# Mutating a minibinder against a Pseudomonas HPt domain

A single tryptophan stands out at this binding site, its broad ring offering a surface for nonpolar side chains to lean on. It belongs to our target, an HPt domain-containing protein from an unclassified Pseudomonas.

Target sequence: MDSFFRYAQYHDVIFPDGMGDSKRLVAGFKGAECAVSAVKYLARGDRGRLLMFIQQVRSVNRSDVDVLLAAVDARDRIWVAKCAHKILGSAGVFKYESLVKHCGFMESACVNESWVVLVELSKRIKWLICQLDKSLAVLIAEEN

The binder has 66 residues and meets the target with two helices and their connecting loop.

Starting binder: MKKKSKSSSKEKEIEKAKKQYDKTADKQRKVVKEILKNDDPDKVFELFQLLLSLNILFKEIIKLSR

The predicted pose of the binder on its target:
């Protein structure tokens, strides 16, 4: 009961970019768009490097979802936290603020939040990663 | 139903993989800091290699732990 109550209040904190602002929730797609812009910036105008970065980001992101969900399925809080911390670092490099926030909260939540909370966080993190993957797929189609 | 002699060898493999994971994770954190400081695109390639290595190591650890 206390964990559920904290989760409900925490849900407002976790999703500030989308929960209290419908334009900010739509800007969550702009958050993925900002991450696309960061990938383009790091490529420094080199089209070959850009395509290689996009392919690598998509590959790592798919693998990150797989390992995070595997750690959650194993009910291993230590490994869930390690996976969240790893995703947080790369999300920071690509300026994906919403993903950084969710991974940071998941890492903290591993201390004593219920598995109901951790499972829901993992679904939200997966959704955020999928949004970036979709945006990168559009970018690949535009560049070809 | 404990199999200490066999689990001891498997435990050594798991410990080795966990140690390598932690070492690789330390490198990943340092590379992230370098990229955020310098925006170095060559370090971005290094970051991808580290991230893939971490995921391979994690999958090995989970497989060995089952």
């Amino acid at each position: 009961m206390d964990s559920f109550f904290r989760y409900a209040q925490y849900h407002d904190v976790i999703f500030p970019d989308g929960m209290g602002d419908s334009k900010r929730l739509v800007a969550g797609f702009k958050g993925a768009e900002c991450a696309v812009s960061a990938v383009k910036y790091l490529a420094r105008g080199d089209r070959g490097r850009l395509l290689m970065f996009i392919q690598q980001v998509r590959s790592v992101n798919r693998s990150d979802v797989d390992v995070l969900l595997a750690a959650v399925d194993a009910r291993d809080r230590i490994w869930v936290a390690k996976c969240a911390h790893k995703i947080l670092g790369s999300a920071g490099v690509f300026k994906y603020e919403s993903l950084v926030k969710h991974c940071g909260f998941m890492e903290s939540a591993c201390v004593n939040e219920s598995w109901v909370v951790l499972v829901e966080l993992s679904k939200r993190i997966k959704w955020l990663i999928c949004q970036l993957d979709k945006s990168l797929a559009v970018l690949i189609a535009e560049e070809n | 139903m404990k199999k200490k002699s066999k689990s001891s060898s498997k435990e050594k493999e798991i410990e080795k993989a966990k140690k390598q994971y932690d070492k690789t994770a330390d490198k990943q954190r340092k590379v992230v800091k370098e990229i955020l400081k310098n925006d170095d695109p060559d370090k971005v390639f290094e970051l991808f290699q580290l991230l893939l290595s971490l995921n391979i190591l994690f999958k090995e650890i989970i497989k060995l732990s089952r």

Every structure and effect reported here comes from computational prediction, not from measurement. Each step mutates the binder and compares the result with the working design, the best one so far.

## Step 1: L36K + F58I

L36K + F58I is written below as L36→K + F58→I, and it gives a far worse predicted binder. Binder L36, in helix 1, grazes target G92, V93 and K95, while F58, in helix 2, rests against target V67, A70, A71, W79 and C83. The variant cannot be placed reliably, so its contacts are unknown. Added charge near target K95 or poorer packing could be responsible. The starting sequence remains the working design.

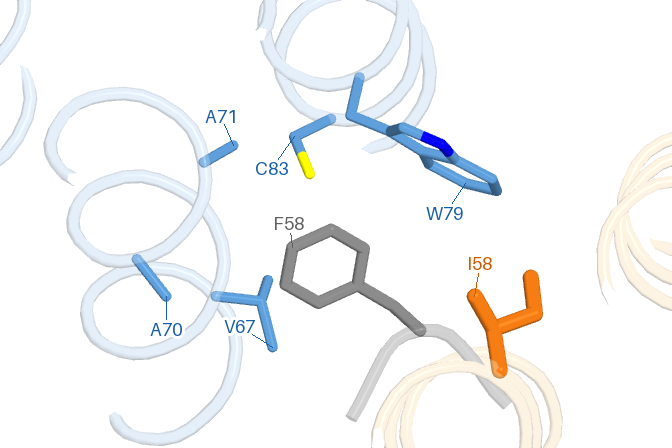
F58→I overlaid on the earlier pose near target V67, A70, A71, W79 and C83, with the old side chain gray, the new one orange and target residues blue. These views use one predicted model apiece and draw its polar contacts as dashes; only those that persist from model to model count as bonds in the text.

## Step 2: F45→T

F45→T is predicted to stabilize binding. In helix 2, the phenylalanine lies against target R49, M52 and F53; threonine only brushes the last two. Binder V44 gains contact with target F94, so removing bulk may let the helix settle more comfortably. We carry T45 forward.

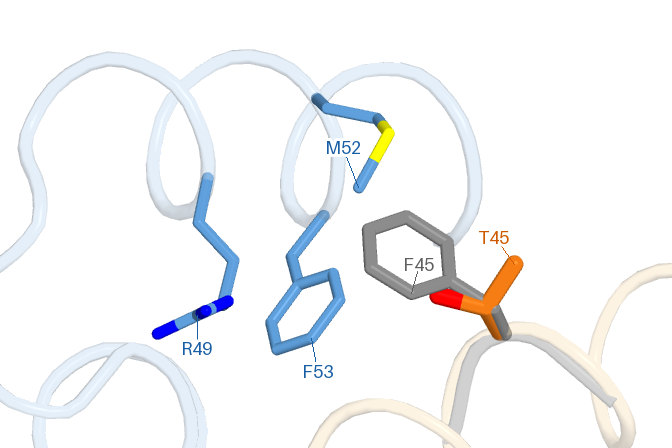
F45→T beside target R49, M52 and F53.

## Step 3: F48→L + N55→D

The expected effect of F48→L + N55→D on affinity is strongly detrimental. Both sit in helix 2, where F48 covers target F53, Q56, V57 and F94, and N55 hydrogen-bonds to target S63, D64 and K86. No dependable pose emerges. Aspartate would put negative charge beside target D64, but we cannot separate that from the loss of the ring. Neither mutation is kept.

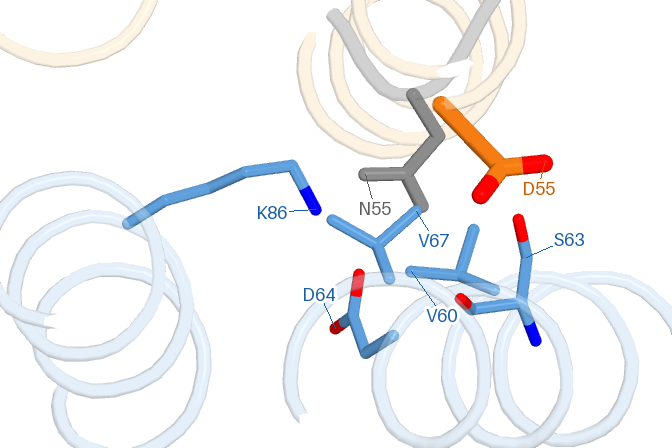
N55→D overlaid on the earlier pose, with target V60, S63, D64, V67 and K86.

## Step 4: Q28→R

Q28→R makes a worse binder in the prediction. From helix 1, the glutamine hydrogen-bonds to the backbone of target K86. Arginine loses that bond and only skims target H85, K86 and G89, while binder Y21, R29 and V32 each lose a contact. In these surroundings, the long cationic side chain seems to lack a settled position. The working design keeps Q28.

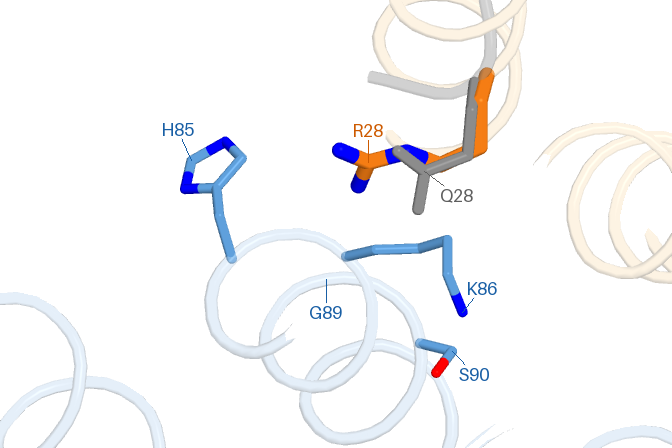
Q28→R near target H85, K86, G89 and S90.

## Step 5: F48→L

Alone, F48→L is computed to be strongly destabilizing for binding. Of the ring's four target partners, leucine retains only F53. Binder Q28 also loses its backbone hydrogen bond, and binder F58 leaves target A70. This version of the interface appears to depend on the ring to hold its pose, and F48 stays.

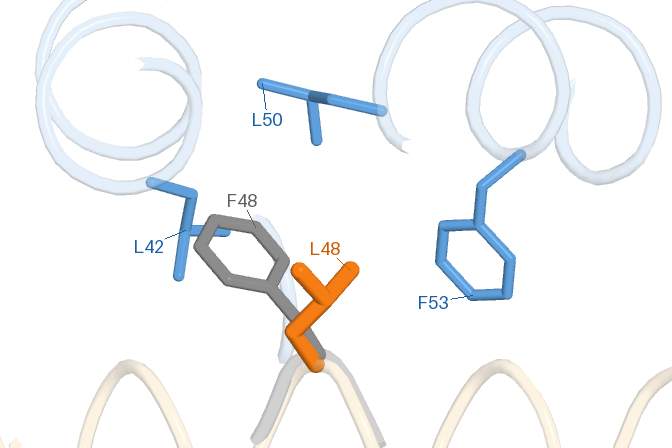
F48→L with target L42, L50 and F53, the old binder overlaid on the new pose.

## Step 6: L36→H + I62→L

No real effect on affinity is expected from L36→H + I62→L. Histidine grazes the same target residues as leucine did. Late in helix 2, binder I62 has no consistent partner, and L62 just reaches target A70 and A74. Binder N38 gains a backbone hydrogen bond to target R44, while Y21, Q28 and R29 lose contacts. Gains and losses may cancel, and the working design is unchanged.

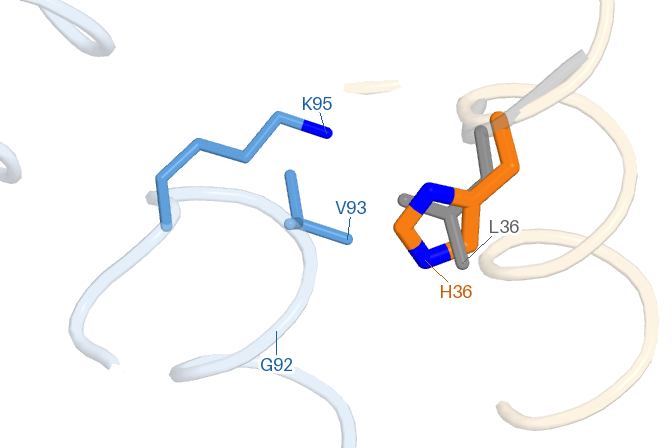
L36→H beside target G92, V93 and K95.

## Step 7: Y21→Q + V44→Y

Y21→Q + V44→Y yields a much poorer predicted binder. Binder Y21, in helix 1, leans on target W79 and K82; V44, in helix 2, nestles among target L42, F53 and F94. The variant has no trustworthy pose. Removing one ring may cost packing, and inserting another may crowd the valine's space. We discard both mutations.

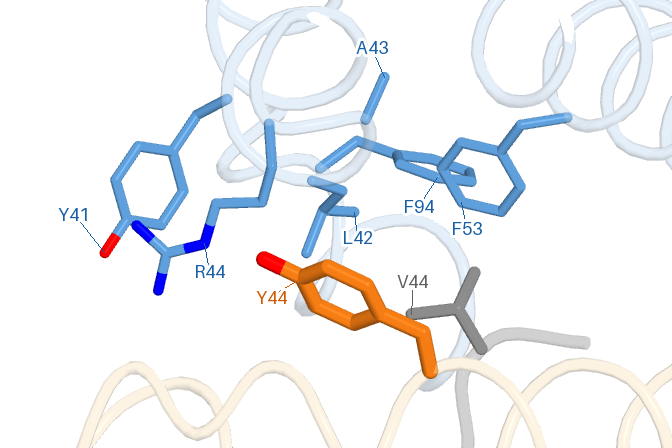
V44→Y among target Y41, L42, A43, R44, F53 and F94.

## Step 8: Y21→V + D39→F

The computed verdict on Y21→V + D39→F is destabilizing. Valine keeps target W79 but loses K82, and the salt bridge from binder D22 to that lysine disappears. In the binder's loop, F39 preserves the aspartate's contact with target Y41 and backbone hydrogen bond to R44, but loses L42. Either mutation could contribute, and neither is retained.

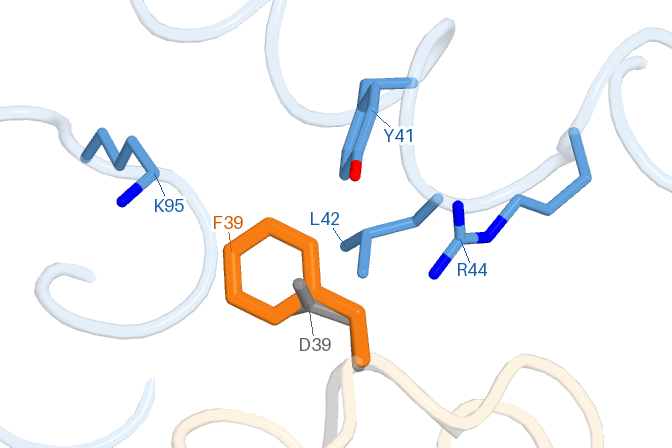
D39→F near target Y41, L42, R44 and K95.

## Step 9: N38→D + D39→F

For N38→D + D39→F, the predicted effect on affinity is detrimental. At the end of helix 1, binder N38 lightly touches target R44, whereas aspartate finds no lasting partner despite its opposite charge. F39 now rests on target L42 and R44 without the backbone hydrogen bond, and binder V44 loses target F94. The loop may be seated less well, so the pair is dropped.

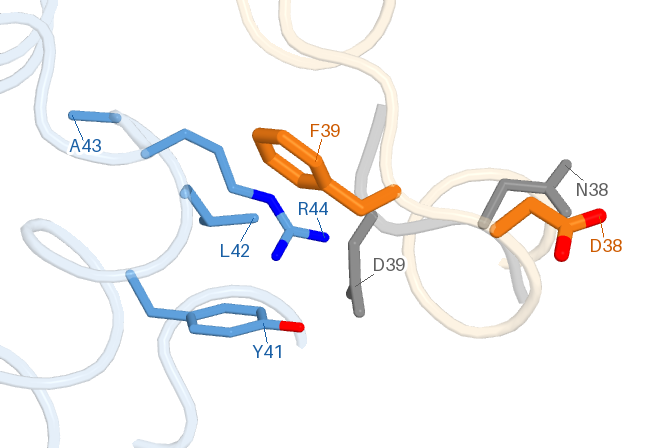
N38→D + D39→F beside target Y41, L42, A43 and R44.

## Step 10: Y21→I

Y21→I is modelled as a worse binder. Like valine, isoleucine keeps target W79 and loses K82. Binder D22 again loses its salt bridge and Q28 its hydrogen bond, although F58 and I62 gain contacts. This single mutation suggests that a branched aliphatic side chain supports helix 1 less well than the ring. Y21 stays.

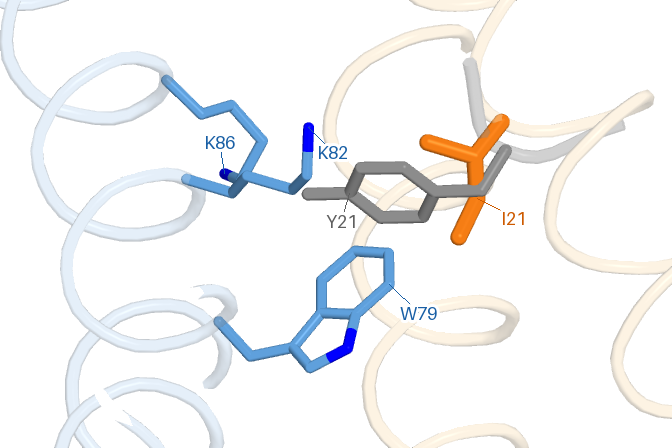
Y21→I with target W79, K82 and K86.

## Step 11: Q28→R + L51→D

Q28→R + L51→D is predicted to be stabilizing for binding. In helix 2, binder L51 lies against target V60, K86 and S90. Aspartate still touches V60 and K86, but adds a salt bridge and backbone hydrogen bond to K86 and a hydrogen bond to S90. Binder R28 bonds to S90 and the K86 backbone, despite lying near the lysine's positive charge.

This variant differs from step 4 only by D51, so the aspartate turns a loss into a gain, plausibly by balancing the nearby positive charges. Both mutations join the working design.

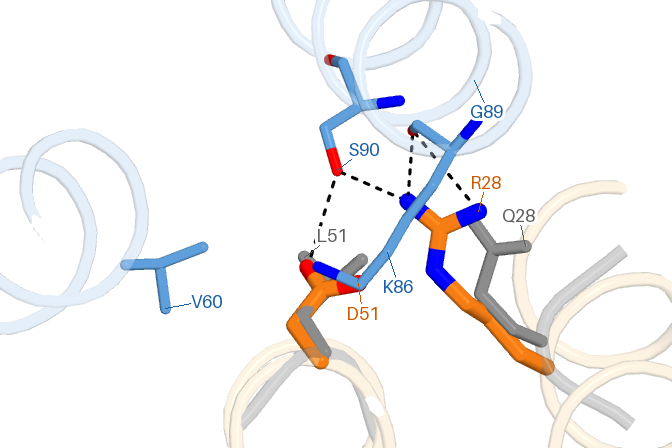
Q28→R + L51→D around target V60, K86, G89 and S90.

## Step 12: L52→T + F58→V

We expect L52→T + F58→V to benefit affinity. Both shrink side chains on helix 2. T52 only brushes target V60, where leucine packed, and V58 keeps just V67 and W79 of the ring's five target partners. Binder I62 now reaches target A70 and A71, though D22 loses its salt bridge. Less bulk may let the helix's end approach the target, but neither mutation can take sole credit. We carry both forward.

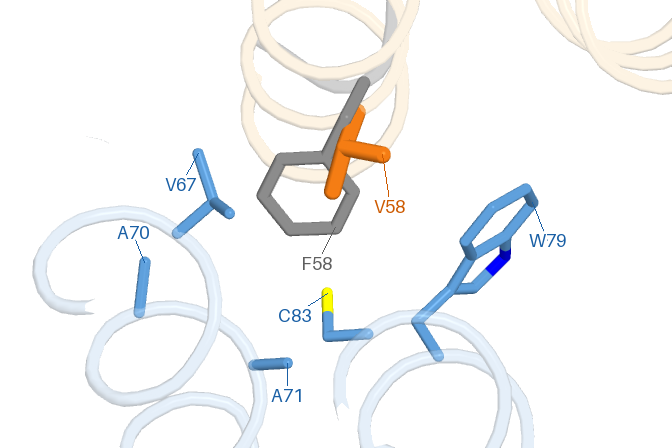
F58→V facing target V67, A70, A71, W79 and C83.

## Step 13: Y21→Q + L36→F

Y21→Q + L36→F: a far weaker binder, by prediction. Glutamine loses the tyrosine's hold on target W79, while F36 presses on target G92 and V93, which leucine only grazed. Hydrogen bonds from binder D51 to target S90 and from N55 to target D64 vanish. The loss fits the earlier results at position 21, though F36 may also displace the binder. Neither is adopted.

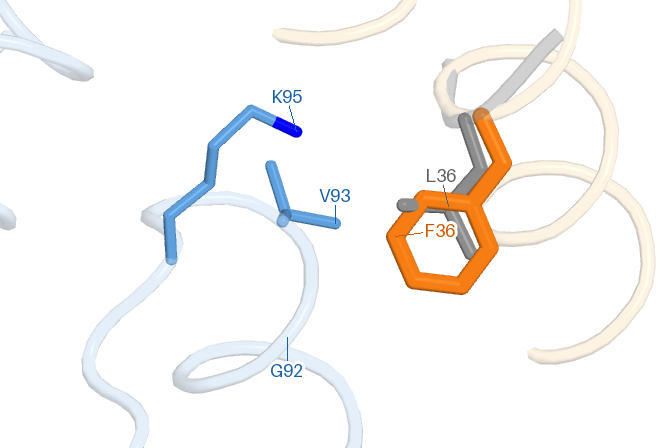
L36→F beside target G92, V93 and K95.

## Step 14: R28→M + D51→Q

R28→M + D51→Q is computed to be neutral for binding. Methionine rests on target K86 without arginine's hydrogen bonds. Glutamine gives up the salt bridge but bonds to target S90 and the K86 backbone, and binder D22 regains its bridge to target K82. An uncharged pair can apparently serve here too, perhaps because repulsion leaves along with attraction. The working design stands.

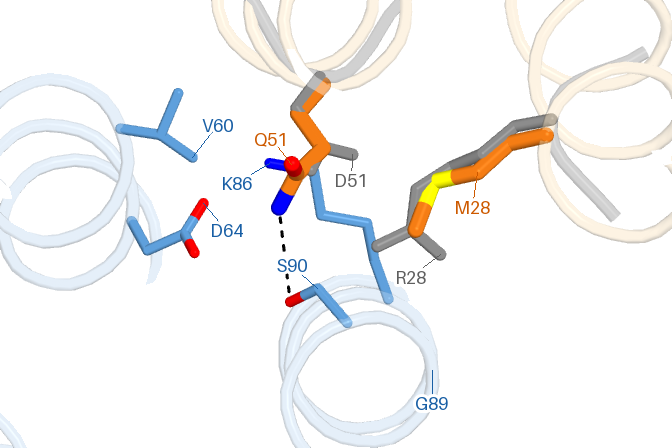
R28→M + D51→Q with target V60, D64, K86, G89 and S90.

## Step 15: R28→K

Affinity is expected to be about unchanged by R28→K. Lysine preserves the hydrogen bonds to target S90 and the K86 backbone, although it no longer packs against K86. Arginine's particular head group therefore seems unnecessary. With no gain, we keep R28.

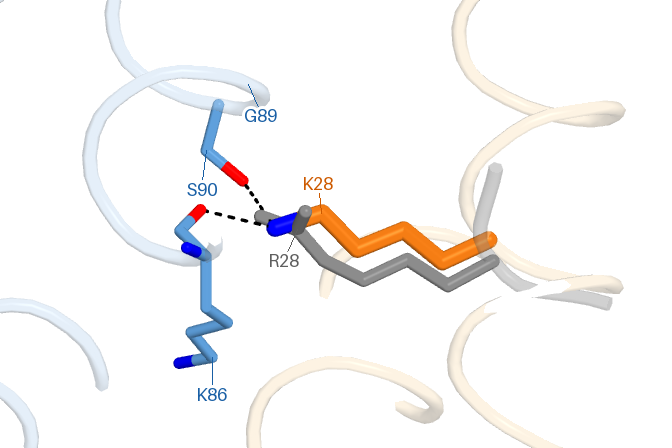
R28→K near target K86, G89 and S90.

## Step 16: F48→L + I61→V

F48→L + I61→V brings no appreciable change in predicted binding. Leucine loses target F53 but holds Q56, V57 and F94, unlike in step 5. Near the end of helix 2, V61 touches target W79 just as isoleucine did. Enough nonpolar contact seems to survive, but the working design stays as it is.

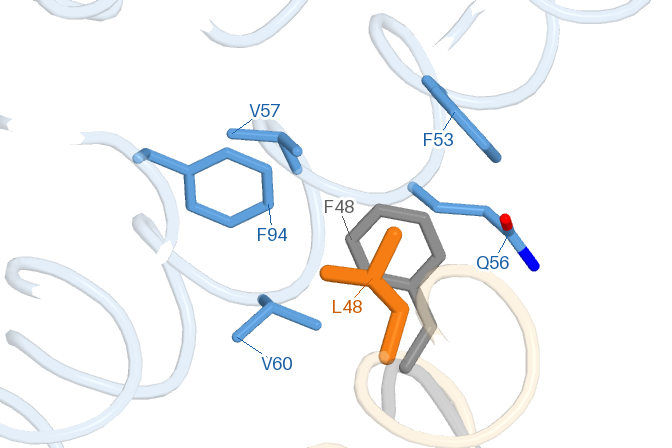
F48→L, from the pair with I61→V, among target F53, Q56, V57, V60 and F94.

## Step 17: F48→L

On the current working design, F48→L alone is predicted to be neutral. Leucine trades target F53 for V60 and keeps the other three partners. Compare the large loss in step 5: the mutations adopted since then may hold the pose well enough to make the ring dispensable. A mutation's effect depends on its background. F48 is retained.

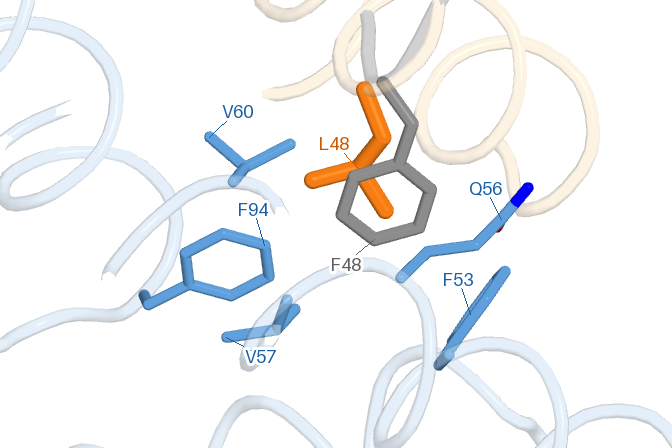
F48→L with target F53, Q56, V57, V60 and F94.

## Step 18: D39→G + F48→L

The expected effect of D39→G + F48→L on affinity is negligible. L48 repeats its contacts from step 17. Glycine loses the aspartate's hydrogen bond to target Y41 and its packing on Y41 and L42, but keeps the backbone bond to R44. The loop's backbone may thus matter more than this side chain. We adopt neither mutation.

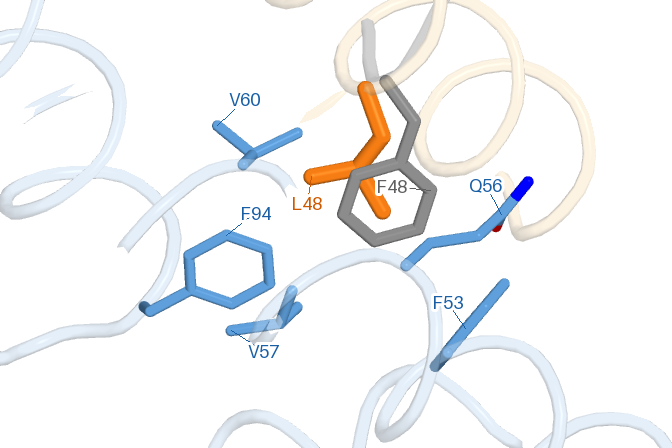
F48→L, from the pair with D39→G, beside target F53, Q56, V57, V60 and F94.

## The resulting design

The best design is that of step 12, carrying Q28→R + F45→T + L51→D + L52→T + F58→V. It is predicted to bind far better than the start, with a confidently modelled interface.

Final binder: MKKKSKSSSKEKEIEKAKKQYDKTADKRRKVVKEILKNDDPDKVTELFQLDTSLNILVKEIIKLSR

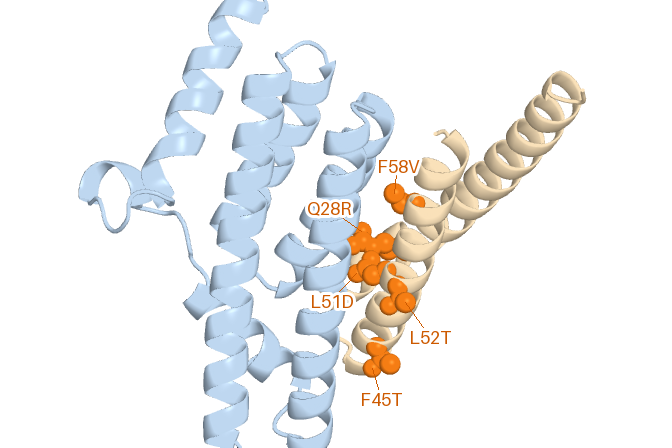
The whole final complex, with the target pale blue, the binder pale orange and the side chains that differ from the start shown as orange spheres.

## What this target wants

The predictions favor a polar center between two nonpolar patches. At the center, target K86 and S90 suit a hydrogen-bonding residue at binder position 51: aspartate paired with arginine or lysine at 28, or glutamine paired with methionine. Binder N55 adds hydrogen bonds to target S63 and D64.

On one side, target W79 favors the ring of binder Y21, while V58, I61 and I62 cover W79, V67, A70 and A71. On the other, target F53, V57 and F94 suit nonpolar residues at binder positions 44 and 48, with phenylalanine safer than leucine across backgrounds. Smaller side chains are favored at 45 and, as a pair, at 52 and 58.

The predictions argue against replacing Y21 with glutamine, valine or isoleucine, and against R28 alongside L51. Lysine or phenylalanine at 36, aspartate at 38 or 55, phenylalanine at 39, tyrosine at 44 and isoleucine at 58 also call for caution, though each appears only in unfavorable pairs and cannot be blamed alone.